Interviewer: How does a nanobody grip a site where exposed aromatic rings and prolines lie among acidic side chains and backbone groups needing hydrogen bonds? The target is an oxidoreductase from Chromobacteriaceae.

Target: MAMRKALCWLIGLCLSVPALAGGDPVVLTVSGKIGRFTDAKRGVYQFRDSDLGKLKQVSFTTSTSWTPSVRFSGPLVRDILAKVEAKGTMVRVLAINYYRYDISVDELGKQSVVLARRIDNKPFDVAHYGPLWLMYPLQTMPDADKGPPLDAKLVWQVEAMEVM

Starting nanobody: QVQLVESGGGLVQAGGSLRLSCTASGYTISSSRLAWYRQAPGKERELVAAIGTGGLTRYADSVKGRFTISRDNTKNTVSLQMDSLKPEDTAVYYCNAFRVVSGSGTQEMFWGQGTQVTVSS

Designer: It has to cover greasy surfaces while satisfying the polar groups between them. Every structure and binding outcome here is computed, not measured. Numbering runs sequentially along each chain.

Interviewer: Suppose G52N/M109F were present. Would the nanobody bind less well?

Designer: Yes, it is predicted to. Gly52 in CDR2 grazes target Tyr98, and Met109 in CDR3 rests on target Tyr129 and Trp156. Both replacements add bulk, but the variant has no reliable pose to show which is responsible.

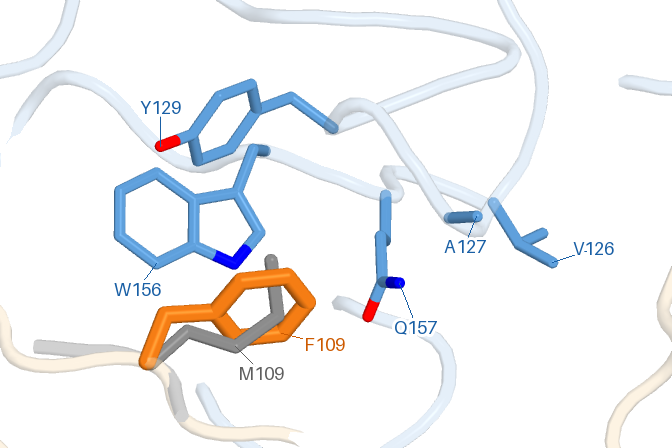
M109F near target Tyr129 and Trp156, with the old side chain gray, the new one orange and target residues blue. Only one of the repeated predictions is pictured each time, with dashes for its possible hydrogen bonds; only those that persist from model to model count as bonds in the text.

Interviewer: True or false: F98L/Q107F would boost affinity.

Designer: False; predicted affinity falls sharply. In CDR3, Phe98 contacts target Asn97, Tyr99 and Trp156, while Gln107 hydrogen-bonds to the target backbone at Asp151 and Leu154. Phenylalanine's side chain cannot make those bonds, and leucine offers less surface than a ring. Either could matter; the new pose is uncertain.

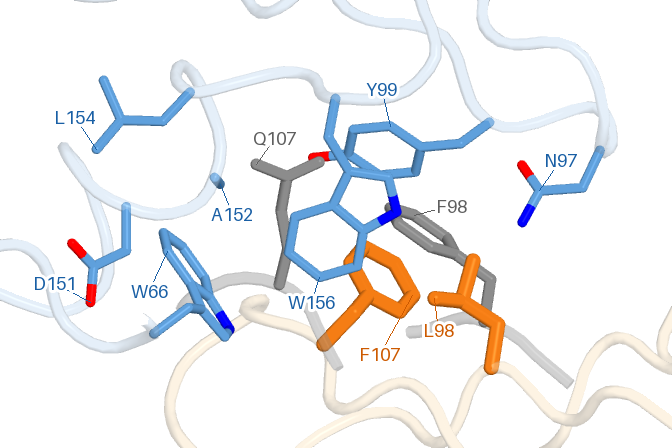
F98L/Q107F among target Trp66, Tyr99, Asp151 and Trp156.

Interviewer: Is R33L/E108Y likely to strengthen binding?

Designer: No, it probably weakens it. Arg33 in CDR1 lies against target Asn97, Tyr98 and Tyr99, whereas Glu108 in CDR3 just brushes target Trp156. With no dependable pose, the loss goes unexplained.

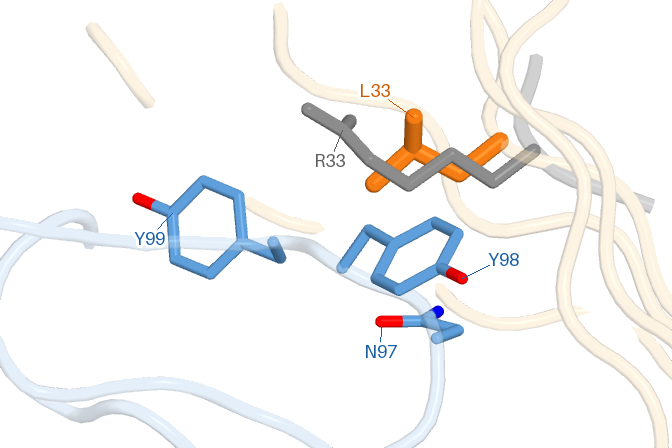
R33L beside target Asn97, Tyr98 and Tyr99.

Interviewer: Does G105F stand to gain or lose affinity?

Designer: It is expected to lose. Gly105 in CDR3 skims Pro148 and Ala152 on a target helix. The loop may need glycine's flexibility or small size, though no trustworthy pose confirms this.

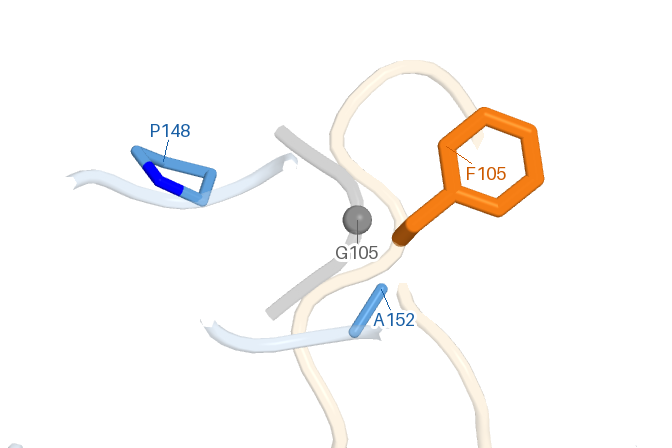
G105F near target Pro148 and Ala152.

Interviewer: With R58K/E108Q, would this be a poorer binder?

Designer: No, a better one by prediction, and it becomes the best design so far. Lys58 in CDR2 keeps arginine's salt bridge to target Glu159, hydrogen bond to the target's Ile96 backbone and packing on target Tyr98, but loses a backbone hydrogen bond to that tyrosine. Gln108 sheds a negative charge and stays peripheral. Framework Leu47 replaces Tyr37 against target Ile96. These contacts don't clearly explain the gain.

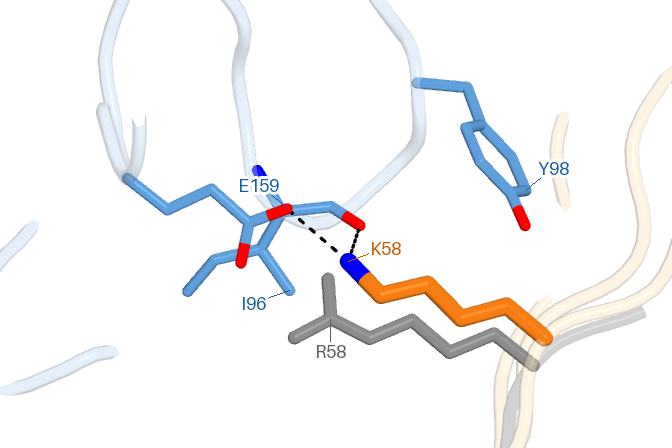
R58K with target Ile96, Tyr98 and Glu159.

Interviewer: True or false: adding S104I/Q108M raises affinity.

Designer: False; computed affinity drops. In CDR3, Ile104 touches target Pro148 as serine does, and Met108 still hardly reaches target Trp156. Binder Tyr37 displaces Leu47 at target Ile96. The extra hydrophobic surface may find little to cover.

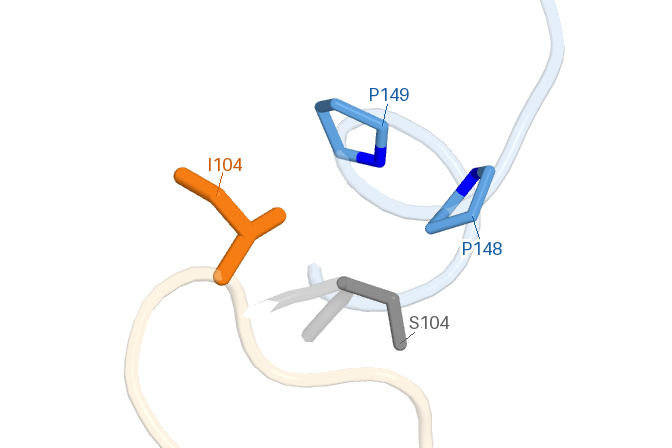
S104I near target Pro148 and Pro149, with the old binder laid onto the new pose.

Interviewer: Is K58V likely to tighten binding?

Designer: No, it probably weakens it greatly, and no convincing pose emerges. Short, uncharged valine cannot reproduce lysine's bonds to target Glu159 and the Ile96 backbone. Since arginine also makes them, reach and positive charge seem important.

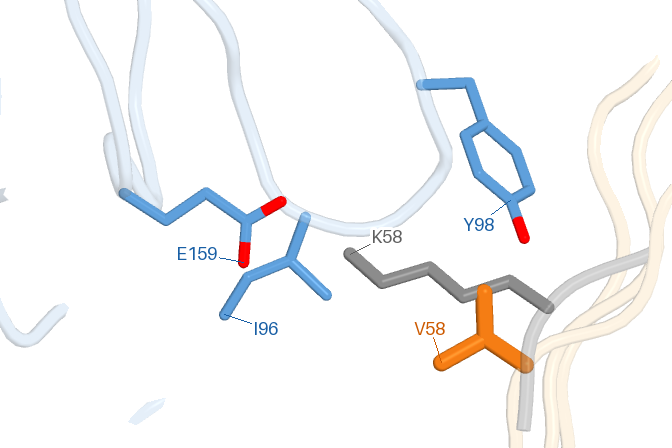
K58V beside target Ile96, Tyr98 and Glu159.

Interviewer: Assess R33Q/F98M: gain or loss?

Designer: A large predicted loss. Binder Arg33 and Phe98 both press on target Asn97 and Tyr99, and the ring also meets target Trp156. Flexible methionine may fit this aromatic cluster poorly, but the pose is unresolved and glutamine could contribute.

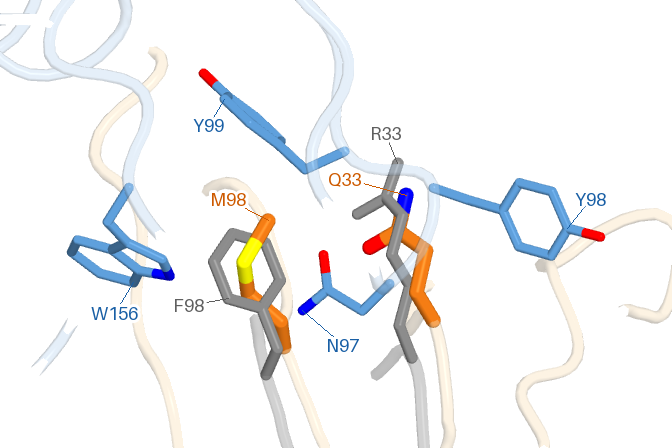
R33Q/F98M around target Asn97, Tyr99 and Trp156.

Interviewer: Suppose L56F were present. Would binding suffer?

Designer: Yes, severely, in the prediction. Leu56 in CDR2 sits against target Tyr98. A larger, rigid ring may not fit there, although the variant cannot be placed with confidence.

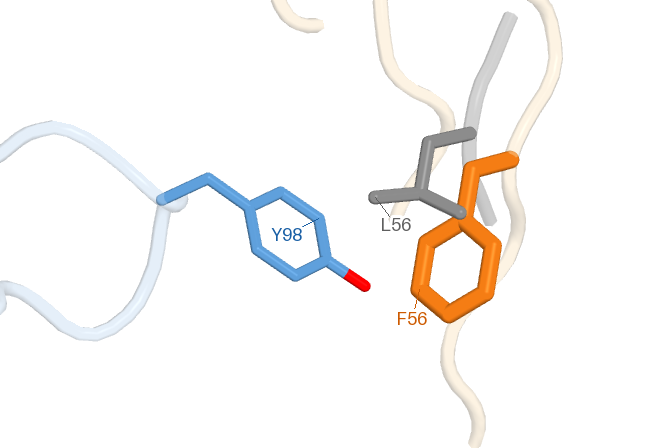
L56F next to target Tyr98.

Interviewer: True or false: R33I would increase affinity.

Designer: True, modelled affinity rises, and the mutation joins R58K/E108Q. Ile33 keeps arginine's contacts with target Asn97 and Tyr99, suggesting that compact packing serves better here than charge. Binder Tyr37 regains target Ile96, while binder Arg45 and Phe98 lose target Val126 and Asn97, respectively.

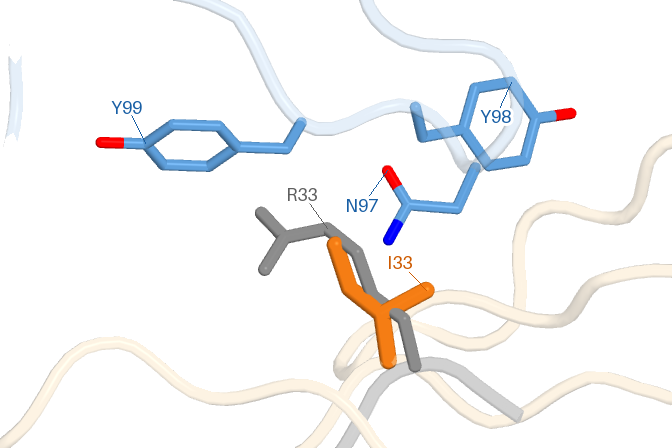
R33I beside target Asn97, Tyr98 and Tyr99.

Interviewer: Is T57I/V101Y likely to strengthen binding?

Designer: Yes, by a large predicted margin, making this the best design so far. Val101 in CDR3 has no stable contact, but Tyr101 covers target Pro148, Pro149 and Ala152, and aromatic rings pack well on proline. Binder Thr106 gains a hydrogen bond to target Asp151, while binder Gln107 loses its bond to target Leu154. In CDR2, Ile57 gives up a backbone hydrogen bond to target Tyr98. The helix packing is a plausible explanation, but neither mutation is tested alone.

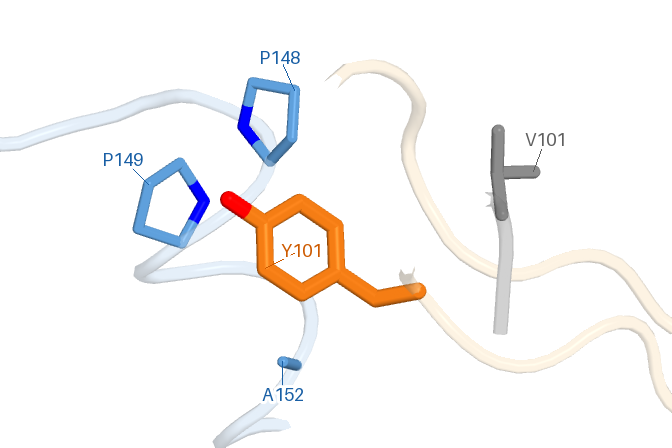
V101Y with target Pro148, Pro149 and Ala152.

Interviewer: Would I33Y/Q107M gain or lose affinity?

Designer: It is predicted to lose a great deal. Tyr33 adds a backbone hydrogen bond to target Asn97. Met107 keeps its backbone bond to target Trp66 but lacks glutamine's bonds to the target backbone at Asp151 and Ala152. Binder Tyr101 also leaves both target prolines, so a looser hold on the helix may be the cause.

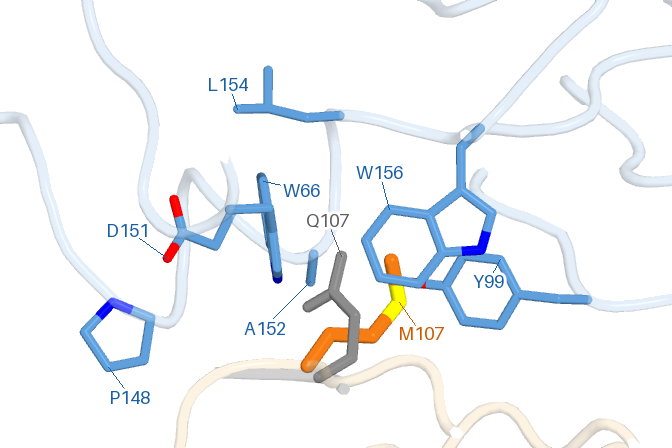
Q107M among target Trp66, Asp151, Ala152 and Trp156.

Interviewer: Suppose I33F/F98L were present. A poorer binder?

Designer: Yes, far poorer as modelled, with no settled pose. Binder Ile33 and Phe98 share target Tyr99. Enlarging one could crowd it, and shrinking the other could loosen packing there and on target Trp156.

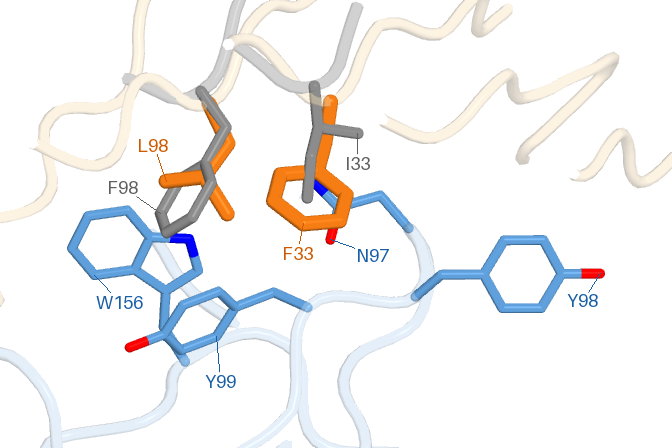
I33F/F98L around target Asn97, Tyr99 and Trp156.

Interviewer: True or false: Y101E/G105H would improve affinity.

Designer: False; predicted affinity falls steeply. Glu101 loses all of tyrosine's helix contacts, and binder Thr106 loses packing there too. His105 gains contact with target Pro148 and a backbone hydrogen bond to target Ala152, apparently too little to compensate.

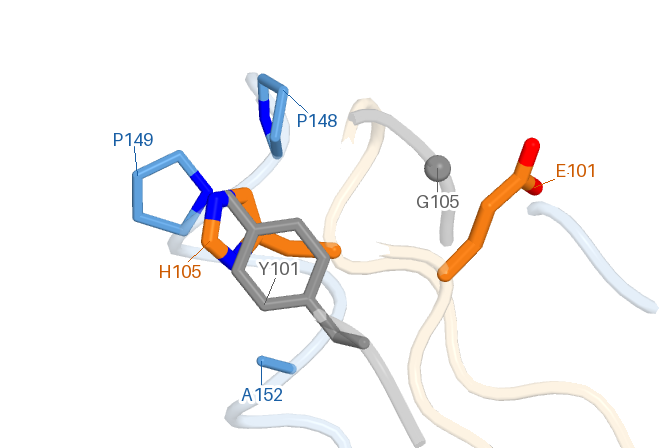
Y101E/G105H near target Pro148, Pro149 and Ala152, with the old binder laid onto the new pose.

Interviewer: Is F98Y/M109F likely to strengthen binding?

Designer: No, it is expected to weaken it greatly. Both positions keep their partners, Tyr98 adds a hydrogen bond to the target's Trp156 backbone, and Phe109 reaches target Gln157. Yet binder Tyr101 comes off the helix entirely. The added bulk may shift CDR3, buying local contacts at the expense of more valuable ones.

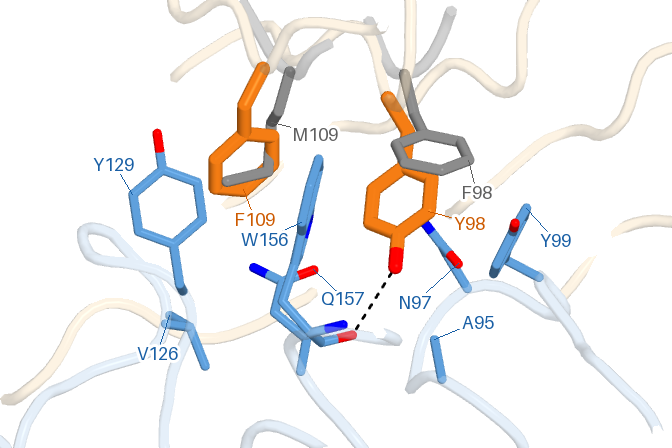
F98Y/M109F among target Tyr99, Tyr129, Trp156 and Gln157.

Interviewer: Which design is best overall?

Designer: The one carrying R33I/T57I/R58K/V101Y/E108Q, predicted to bind far better than the start, with a confidently modelled interface.

Its sequence: QVQLVESGGGLVQAGGSLRLSCTASGYTISSSILAWYRQAPGKERELVAAIGTGGLIKYADSVKGRFTISRDNTKNTVSLQMDSLKPEDTAVYYCNAFRVYSGSGTQQMFWGQGTQVTVSS

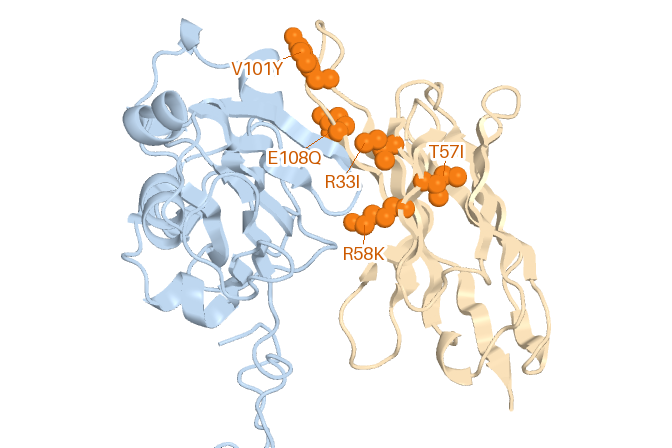
The final complex, with the target pale blue, the binder pale orange and side chains that differ from the start as orange spheres.

Interviewer: What does this target want from a binder?

Designer: The predictions favor a long, positive side chain at binder position 58 for target Glu159, leucine at 56 against target Tyr98, and isoleucine at 33 against target Asn97 and Tyr99. In CDR3, they favor Tyr101 over the target's helix prolines, polar Thr106 and Gln107 hydrogen-bonding to that helix, and hydrophobic Phe98 and Met109 around target Trp156. Framework Tyr37, Arg45 and Trp111 cover the patch at target Val126 and Ala127.

They disfavor valine at binder position 58 and phenylalanine at 56 or 105. Paired mutations also argue, less directly, against rings at 33, nonpolar replacements for Gln107, changes to Phe98, and any new contact that costs Tyr101 its place on the helix.